# Recognition of a DUF4390 protein by a minibinder

The target was a DUF4390 domain-containing protein from Betaproteobacteria. Its binding site combined an aromatic-rich strand, adjoining loops and charged residues on nearby helices.

Target sequence: MHRRRFLLALPFAWAAHAQNRPLPLASPVDAVHVYIVPTDDISEETAGSIARALSSESGLWIKSTLWTPVDGLEPFAGTNQYAAEDFFPIPQRLSRVLRDVSPRTYFIVLTTRDINARSRNFRFQYSYHSPMTNTSVLSVARLRYQIDGTPAPVDLVVSRVTKMLMRIVGEMRMGWKRNGDPADLMYAPIMSVEDIDRMNLSHTIRSRKEAL

Starting binder sequence: MTFEEEIKALLGREDIRDARELREAFRKILQKHAHSFGDEGDKAFGLEMLTLEELREYIRENREVFLELYSER

Predicted complex (target, then binder):
């Protein structure tokens, strides 16, 4: 066991002697891998419970922020849909005040508003990713209902949200790739909530690129 | 076959009798040609609520978008 050598290497990287050299990245112990940002009608308690489940499933350090207000957004004209891109400033602001983040920390904004990309190429989106800013938005608006339009039970909604969040974590931070197995968490395309309900919370790695 | 060729062939299949059959054929094409780029999220088609004719029209009207998003390079 070479713990002493590893620990000595960490102190050796102090910037006091470096001109403009890059420092080692912040210790993984000091930086959260993923932050869930509850907004709208999503409680801190629910977000925290889901974050713990995601940490357990992924092995990553996943936390939730305090509840965060979303003010001043306008939906697309004539709709109740919001541009997912309009949520991106929220993680940018939070990253300035959170003490346990790094430039690589990934943020997922969780909203009850219906969303779409500004392109509106599809009828709606469950989620939207901005890898360049380490941000995704997940909408629960369409997850709250059964296929017949009636409200879904709370436990089913939480299960759906947990799976959709784990898809984001897996794809954006664990290198997981979408596949055609309807029982796999990374099944795609998702055409309805029934596809989400059939998949497991787990993913089977199918290629070397996923293991990287 | 390319994605464009498969979509054109799908839209020409007059033997498809109901929306479920068309939806599943379309899903298979998307799965065969789908690339996960990780930067667009999970797009929602919501196609299970469409009639056969509505689904044909949806696929036809959005063919160019699908070509951009799902075509192989």
């Amino acid at each position: 066991m070479h713990r002493r050598r590893f620990l000595l290497a960490l102190p050796f990287a102090w910037a006091a002697h470096a001109q403009n050299r890059p420092l080692p990245l912040a210790s993984p112990v000091d930086a959260v891998h993923v932050y869930i940002v509850p907004t709208d009608d999503i409680s801190e308690e629910t977000a925290g419970s889901i974050a713990r489940a995601l940490s357990s499933e992924s092995g990553l350090w996943i936390k939730s922020t305090l509840w965060t207000p979303v003010d001043g957004l306008e939906p697309f004209a004539g709709t109740n849909q919001y541009a997912a891109e309009d949520f991106f400033p929220i993680p940018q602001r939070l990253s300035r005040v959170l003490r346990d983040v790094s430039p690589r920390t990934y943020f997922i904004v969780l909203t009850t508003r219906d969303i779409n990309a500004r392109s509106r190429n599809f009828r709606f989106q469950y989620s939207y990713h901005s890898p360049m800013t380490n941000t995704s938005v997940l909408s629960v608006a369409r997850l709250r209902y059964q296929i017949d339009g009636t409200p879904a039970p709370v436990d089913l909604v939480v299960s759906r949200v947990t799976k959709m969040l784990m898809r984001i974590v897996g794809e954006m931070r664990m290198g997981w790739k979408r596949n055609g197995d309807p029982a796999d968490l990374m099944y795609a395309p998702i055409m309805s909530v029934e596809d989400i309900d059939r998949m497991n919370l787990s993913h089977t790695i199918r290629s070397r690129k996923e293991a990287l | 076959m390319t994605f464009e060729e498969e979509i054109k062939a799908l839209l020409g299949r007059e033997d498809i009798r109901d929306a479920r059959e068309l939806r599943e054929a379309f899903r298979k094409i998307l799965q065969k040609h789908a690339h996960s780029f990780g930067d667009e999220g999970d797009k929602a088609f919501g196609l299970e609520m469409l009639t056969l004719e509505e689904l044909r029209e949806y696929i036809r009207e959005n063919r160019e978008v699908f070509l951009e998003l799902y075509s192989e390079r």

All structures were computer-generated, and the effects on binding were predicted from those models, not measured. The binder had 73 residues, so every residue numbered above 100 here belongs to the target.

## The binder's strand and its surroundings

The first mutant carried D42→N, and the predicted effect was negative. In the starting design, this loop aspartate formed salt bridges with target R167 and R178. Asparagine has a similar shape but no charge, which probably weakened that anchor, although the mutant could not be placed reliably on the target.

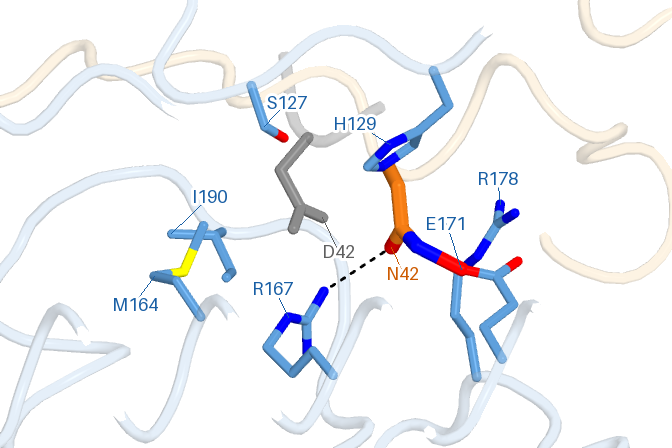
D42→N near target R167 and R178, with the old side chain gray, the new one orange and target residues blue. In every panel, a dashed line is a polar contact in that particular model; the text follows the consensus of the predictions, so the two can differ.

Together, E40→D, A44→L and Y70→R were predicted to be deleterious. Binder A44 had rested against target F124 and Y126, the E40 backbone had bonded to Q125, and Y70 had only grazed F122. No dependable pose emerged to show which edit was responsible.

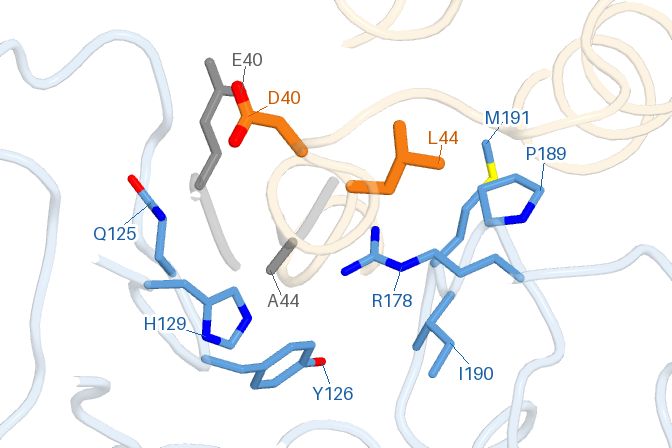
A44→L and E40→D, with target Q125, Y126 and R178.

L50→M was predicted to be neutral and was not kept. Either side chain lay against target R123 from this binder loop, suggesting that both suited the arginine's hydrocarbon stem. An added contact between binder L47 and target M191 brought no evident advantage.

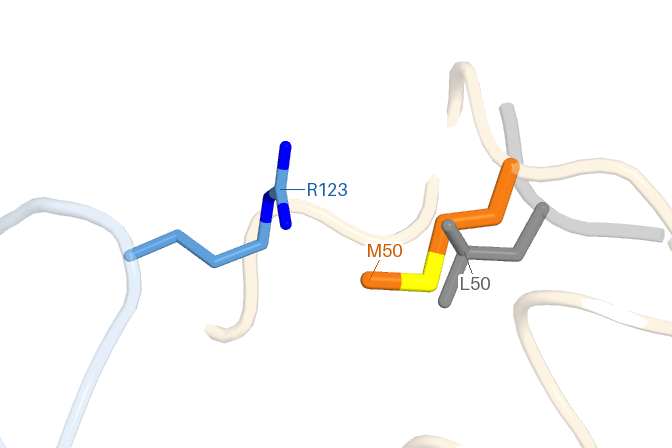
L50→M beside target R123.

The pairing of K43→L with L69→M was predicted to be tolerated, without displacing the current lead. Strand residue K43 had contacted target F122 and Q125, while L69, in the third helix, also met F122. The mutant's placement was uncertain, leaving open whether those contacts survived.

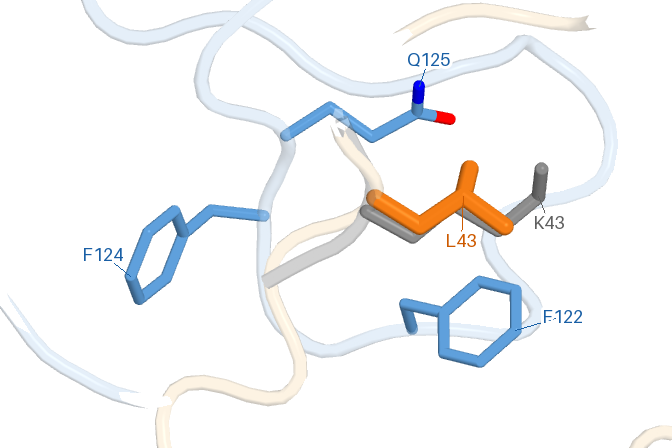
K43→L, with target F122, F124 and Q125.

With E40→D and G41→V, the binder was less likely to bind, by the model. These loop residues had made backbone hydrogen bonds to target Q125 and R178, respectively. Valine restricts a backbone more than glycine does, but with a paired edit and an unresolved pose, the cause remained unclear.

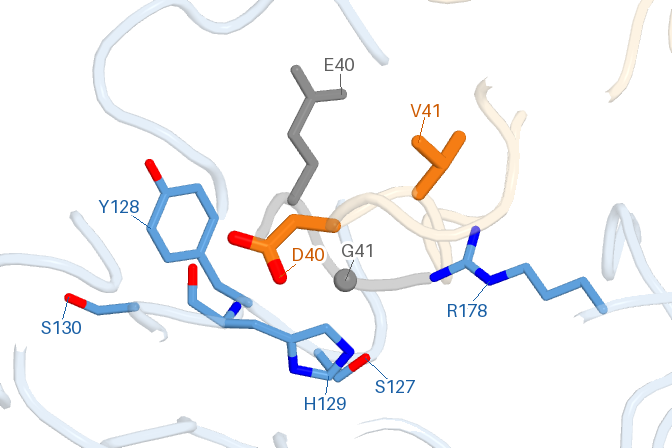
G41→V and E40→D overlaid on the earlier pose, near target H129 and R178.

For L30→K with S36→D, the predicted effect was negative. L30, in the binder's second helix, had leaned on target P189, whereas S36 had no lasting partner. Putting a charge against the nonpolar proline ring may have been costly, though no reliable pose supported that inference.

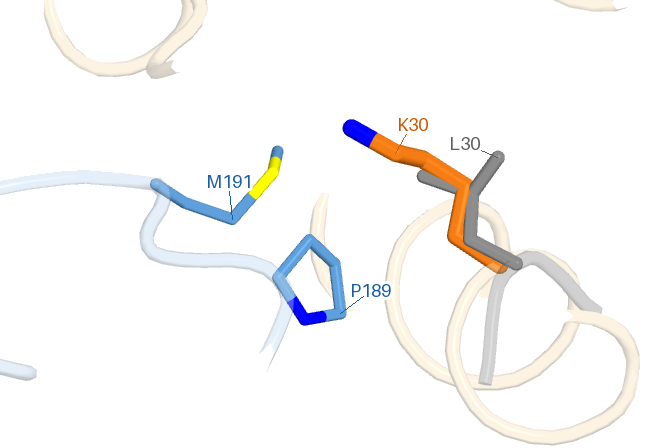
L30→K, with target P189 and M191.

## The target's strand and neighboring arginines

A44→E was predicted to be beneficial, and this mutant became the current lead. Alanine had contacted target F124 and Y126. Glutamate stayed against Y126, reached M164 and formed salt bridges with R167 and R178, so its length and charge plausibly explained the gain.

The pose also shifted. Binder D42 lost its hold on Y126, while R23 and E24 in the second helix gained salt bridges to target E194 and R198, respectively.

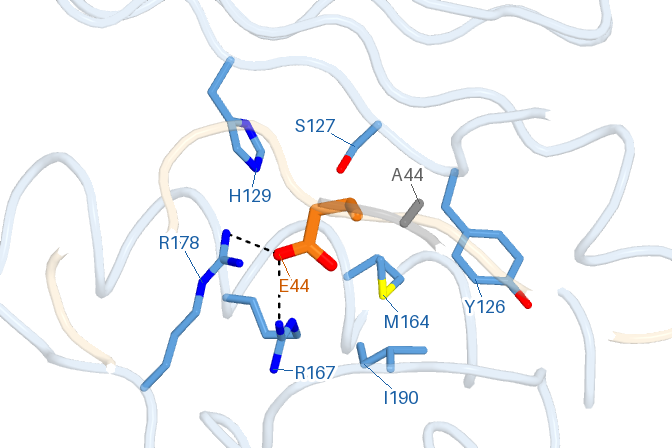
A44→E near target Y126, M164, R167 and R178, with the earlier binder overlaid on the mutant's pose.

Adding K43→M and L50→F was predicted to be damaging. K43 had no persistent partner in the shifted pose, and methionine only brushed target R178, P189 and I190. Phenylalanine preserved leucine's contact with R123, but binder E48 and Y58 lost interactions with that arginine. The larger ring may have disturbed them, although its effect was not isolated.

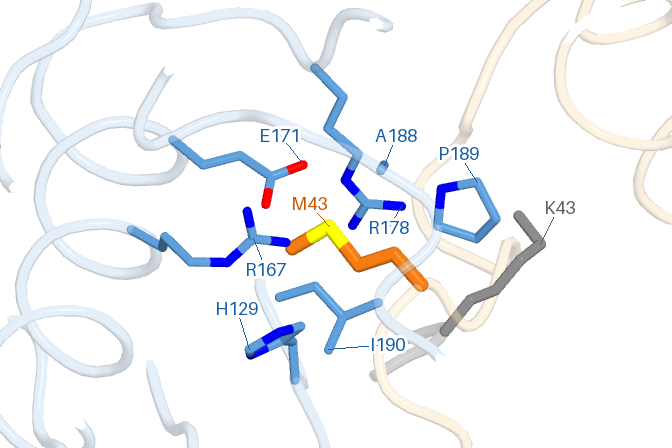
K43→M, with target R178, P189 and I190.

A mutant combining D42→N, K43→M and F45→I was more likely to bind, by the model, and all three edits were carried forward. N42 paired its backbone with target H129, which aspartate had only skimmed. M43 settled among A117, F122, Q125 and Y128, while I45 retained phenylalanine's contact with F122 but not M191.

No edit could be credited alone. Removing the charge at position 42 had probably become affordable because E44 now engaged the target arginines.

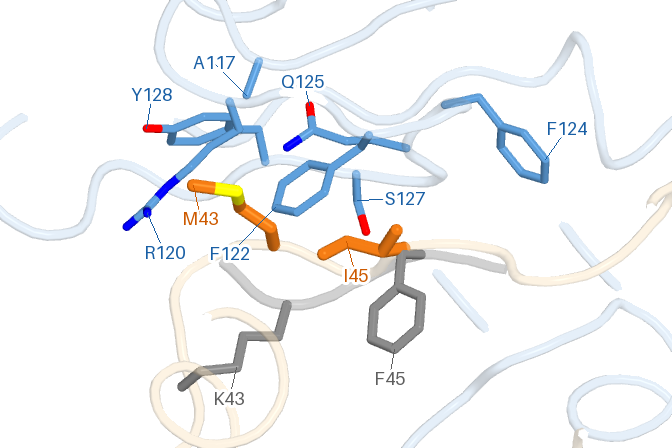
K43→M and F45→I, with target A117, F122, Q125 and Y128.

## The binder's helices and connecting loops

The predicted effect of E54→V with E68→D was strongly negative. Both glutamates sat in the third helix, making only marginal contact with target R123 and R120, respectively. Such light contacts did not explain so large a loss, and the mutant had no well-defined placement.

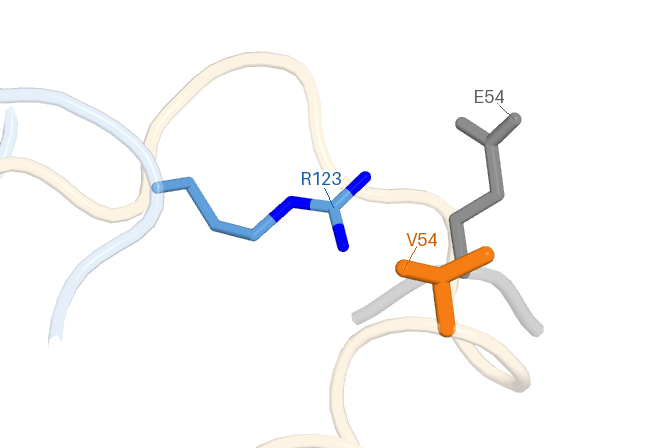
E54→V near target R123.

R27→K and H35→S were jointly predicted to be advantageous and entered the current lead. In the second helix, lysine preserved arginine's hydrogen bond to target Y187, salt bridge to D195 and packing against P189 and M191, but gave up a bond to the P189 backbone. Neither residue at position 35 engaged the target steadily. Elsewhere, binder G46 gained a backbone hydrogen bond with F124, so the benefit may have been indirect.

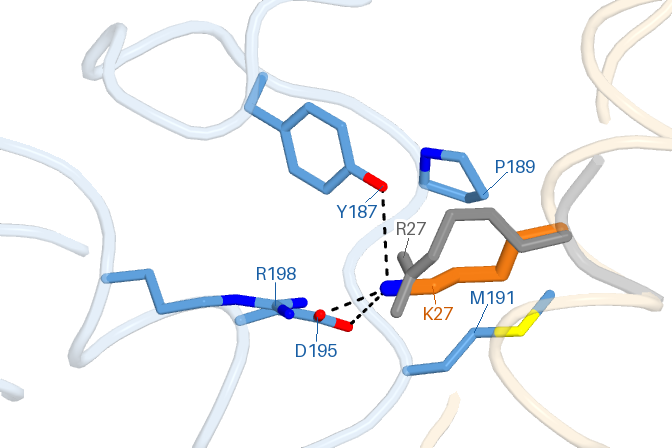
R27→K, with target Y187, P189, M191 and D195.

The reversal K27→R, accompanied by N42→Y, was predicted to be highly deleterious. Arginine recovered its former contacts. Tyrosine kept the backbone bond to target H129 but lay against P131 instead of Y128. Binder G46 and E48 lost backbone bonds to F124 and R123, suggesting a poorer fit along that target loop, which either edit could have caused.

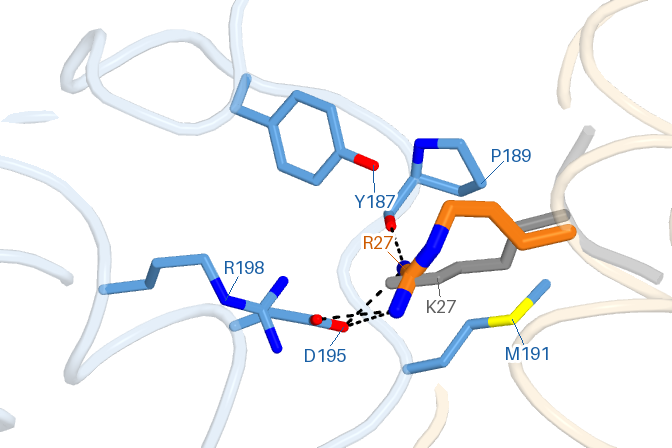
K27→R, with target Y187, P189 and D195.

D18→S together with G41→V made the binder far more likely to bind, by the model, and both were retained. Loop position 18 had no stable target contact before or after, and valine kept glycine's backbone bond to target R178. Nearby, binder G38 gained a backbone bond to R178 and F37 met G180, while L30 reached M191.

Valine may have favored a loop shape suited to the shifted pose. It had earlier appeared in an unfavorable mutant, however, so any benefit may have depended on context, and S18 could also have contributed.

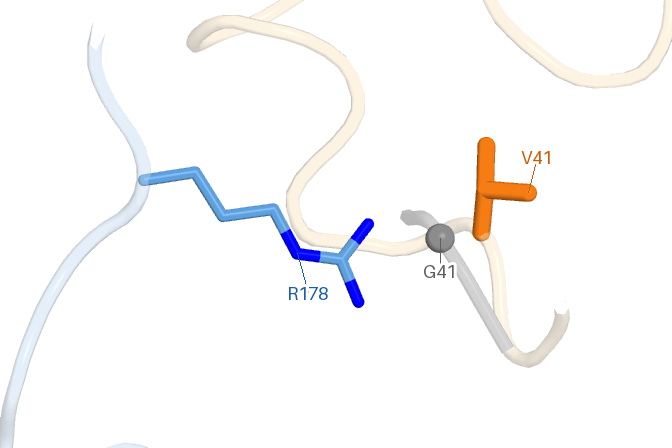
G41→V beside target R178.

## Polar and nonpolar contacts with the target's loops

On its own, Y58→D was predicted to be severely damaging. This third-helix tyrosine had lain against target R123. Aspartate kept a contact and added a salt bridge, but the L30–M191 contact and G38–R178 bond disappeared. A broad aromatic ring apparently supported the interface better than a complementary charge did.

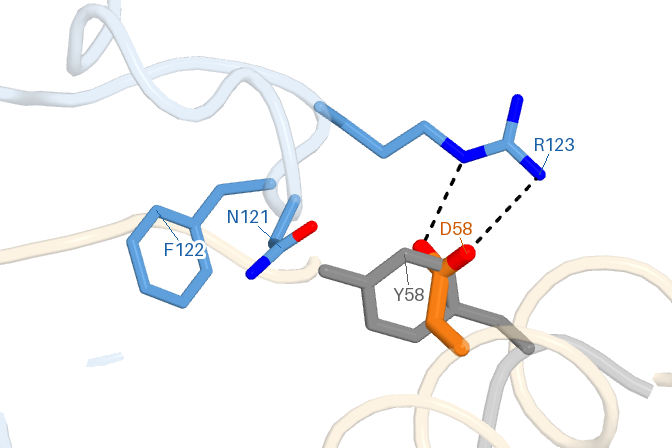
Y58→D, with target N121, F122 and R123.

For K27→R with D39→L, the predicted effect was strongly negative. K27 had engaged target Y187, P189, M191 and D195, while loop residue D39 lay at the fringe of E171 and R178. The mutant's pose was too uncertain to interpret. Both mutants that restored R27 fared poorly, which hinted at a preference for lysine, but each carried another edit.

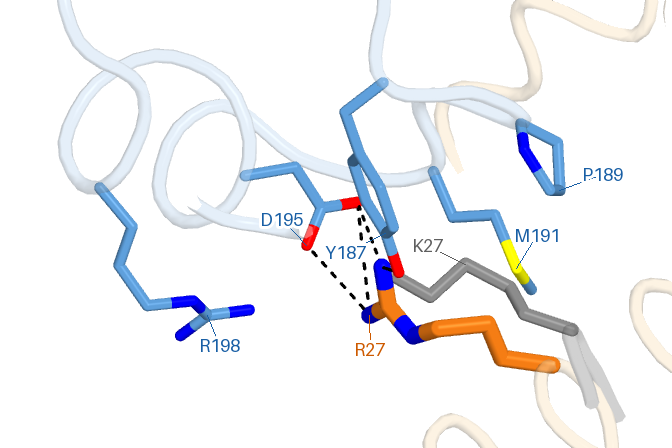
K27→R, with target Y187, M191, D195 and R198.

M43→K left the binder much less likely to bind, by the model. Methionine had nestled against the rings of target F122 and Y128. Lysine reached both, contacted Q125 and hydrogen-bonded to S119, yet binder R23, L30 and G38 lost contacts elsewhere. In this pose, the aromatic surface probably suited an uncharged chain better than one whose charged tip needed hydration.

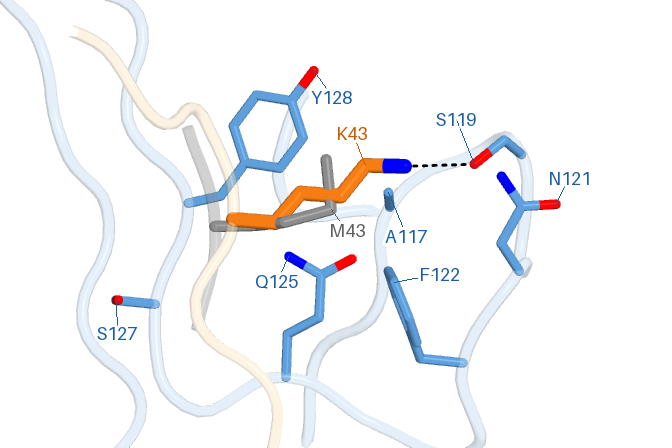
M43→K, with target S119, F122, Q125 and Y128.

## The interface as a whole

The best design overall carried D18→S, R27→K, H35→S, G41→V, D42→N, K43→M, A44→E and F45→I. It was predicted to be far more likely to bind than the starting design, and its interface was modelled with confidence.

Final binder sequence: MTFEEEIKALLGREDIRSARELREAFKKILQKHASSFGDEVNMEIGLEMLTLEELREYIRENREVFLELYSER

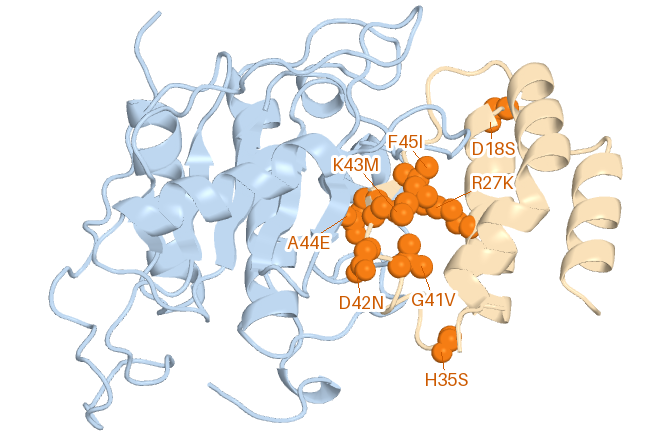
The final complex, with the target pale blue, the binder pale orange and side chains differing from the start as orange spheres.

The predictions favored a binder whose backbone paired with the target between F124 and H129. Single edits gave the clearest side-chain preferences: glutamate at 44 to reach R167 and R178, nonpolar methionine at 43 against F122 and Y128, and aromatic tyrosine at 58 against R123.

Combined edits gave more tentative support to lysine at 27 beside Y187 and D195, and to valine at 41, asparagine at 42 and isoleucine at 45 once E44 was present. Nonpolar binder residues, including F26, L30 and L47, covered target M191.

The predictions disfavored removing the acid at 42 before another served the target arginines. They also weighed heavily against replacing M43 or Y58 with the charged residues tried, even though the replacements offered a new hydrogen bond or salt bridge.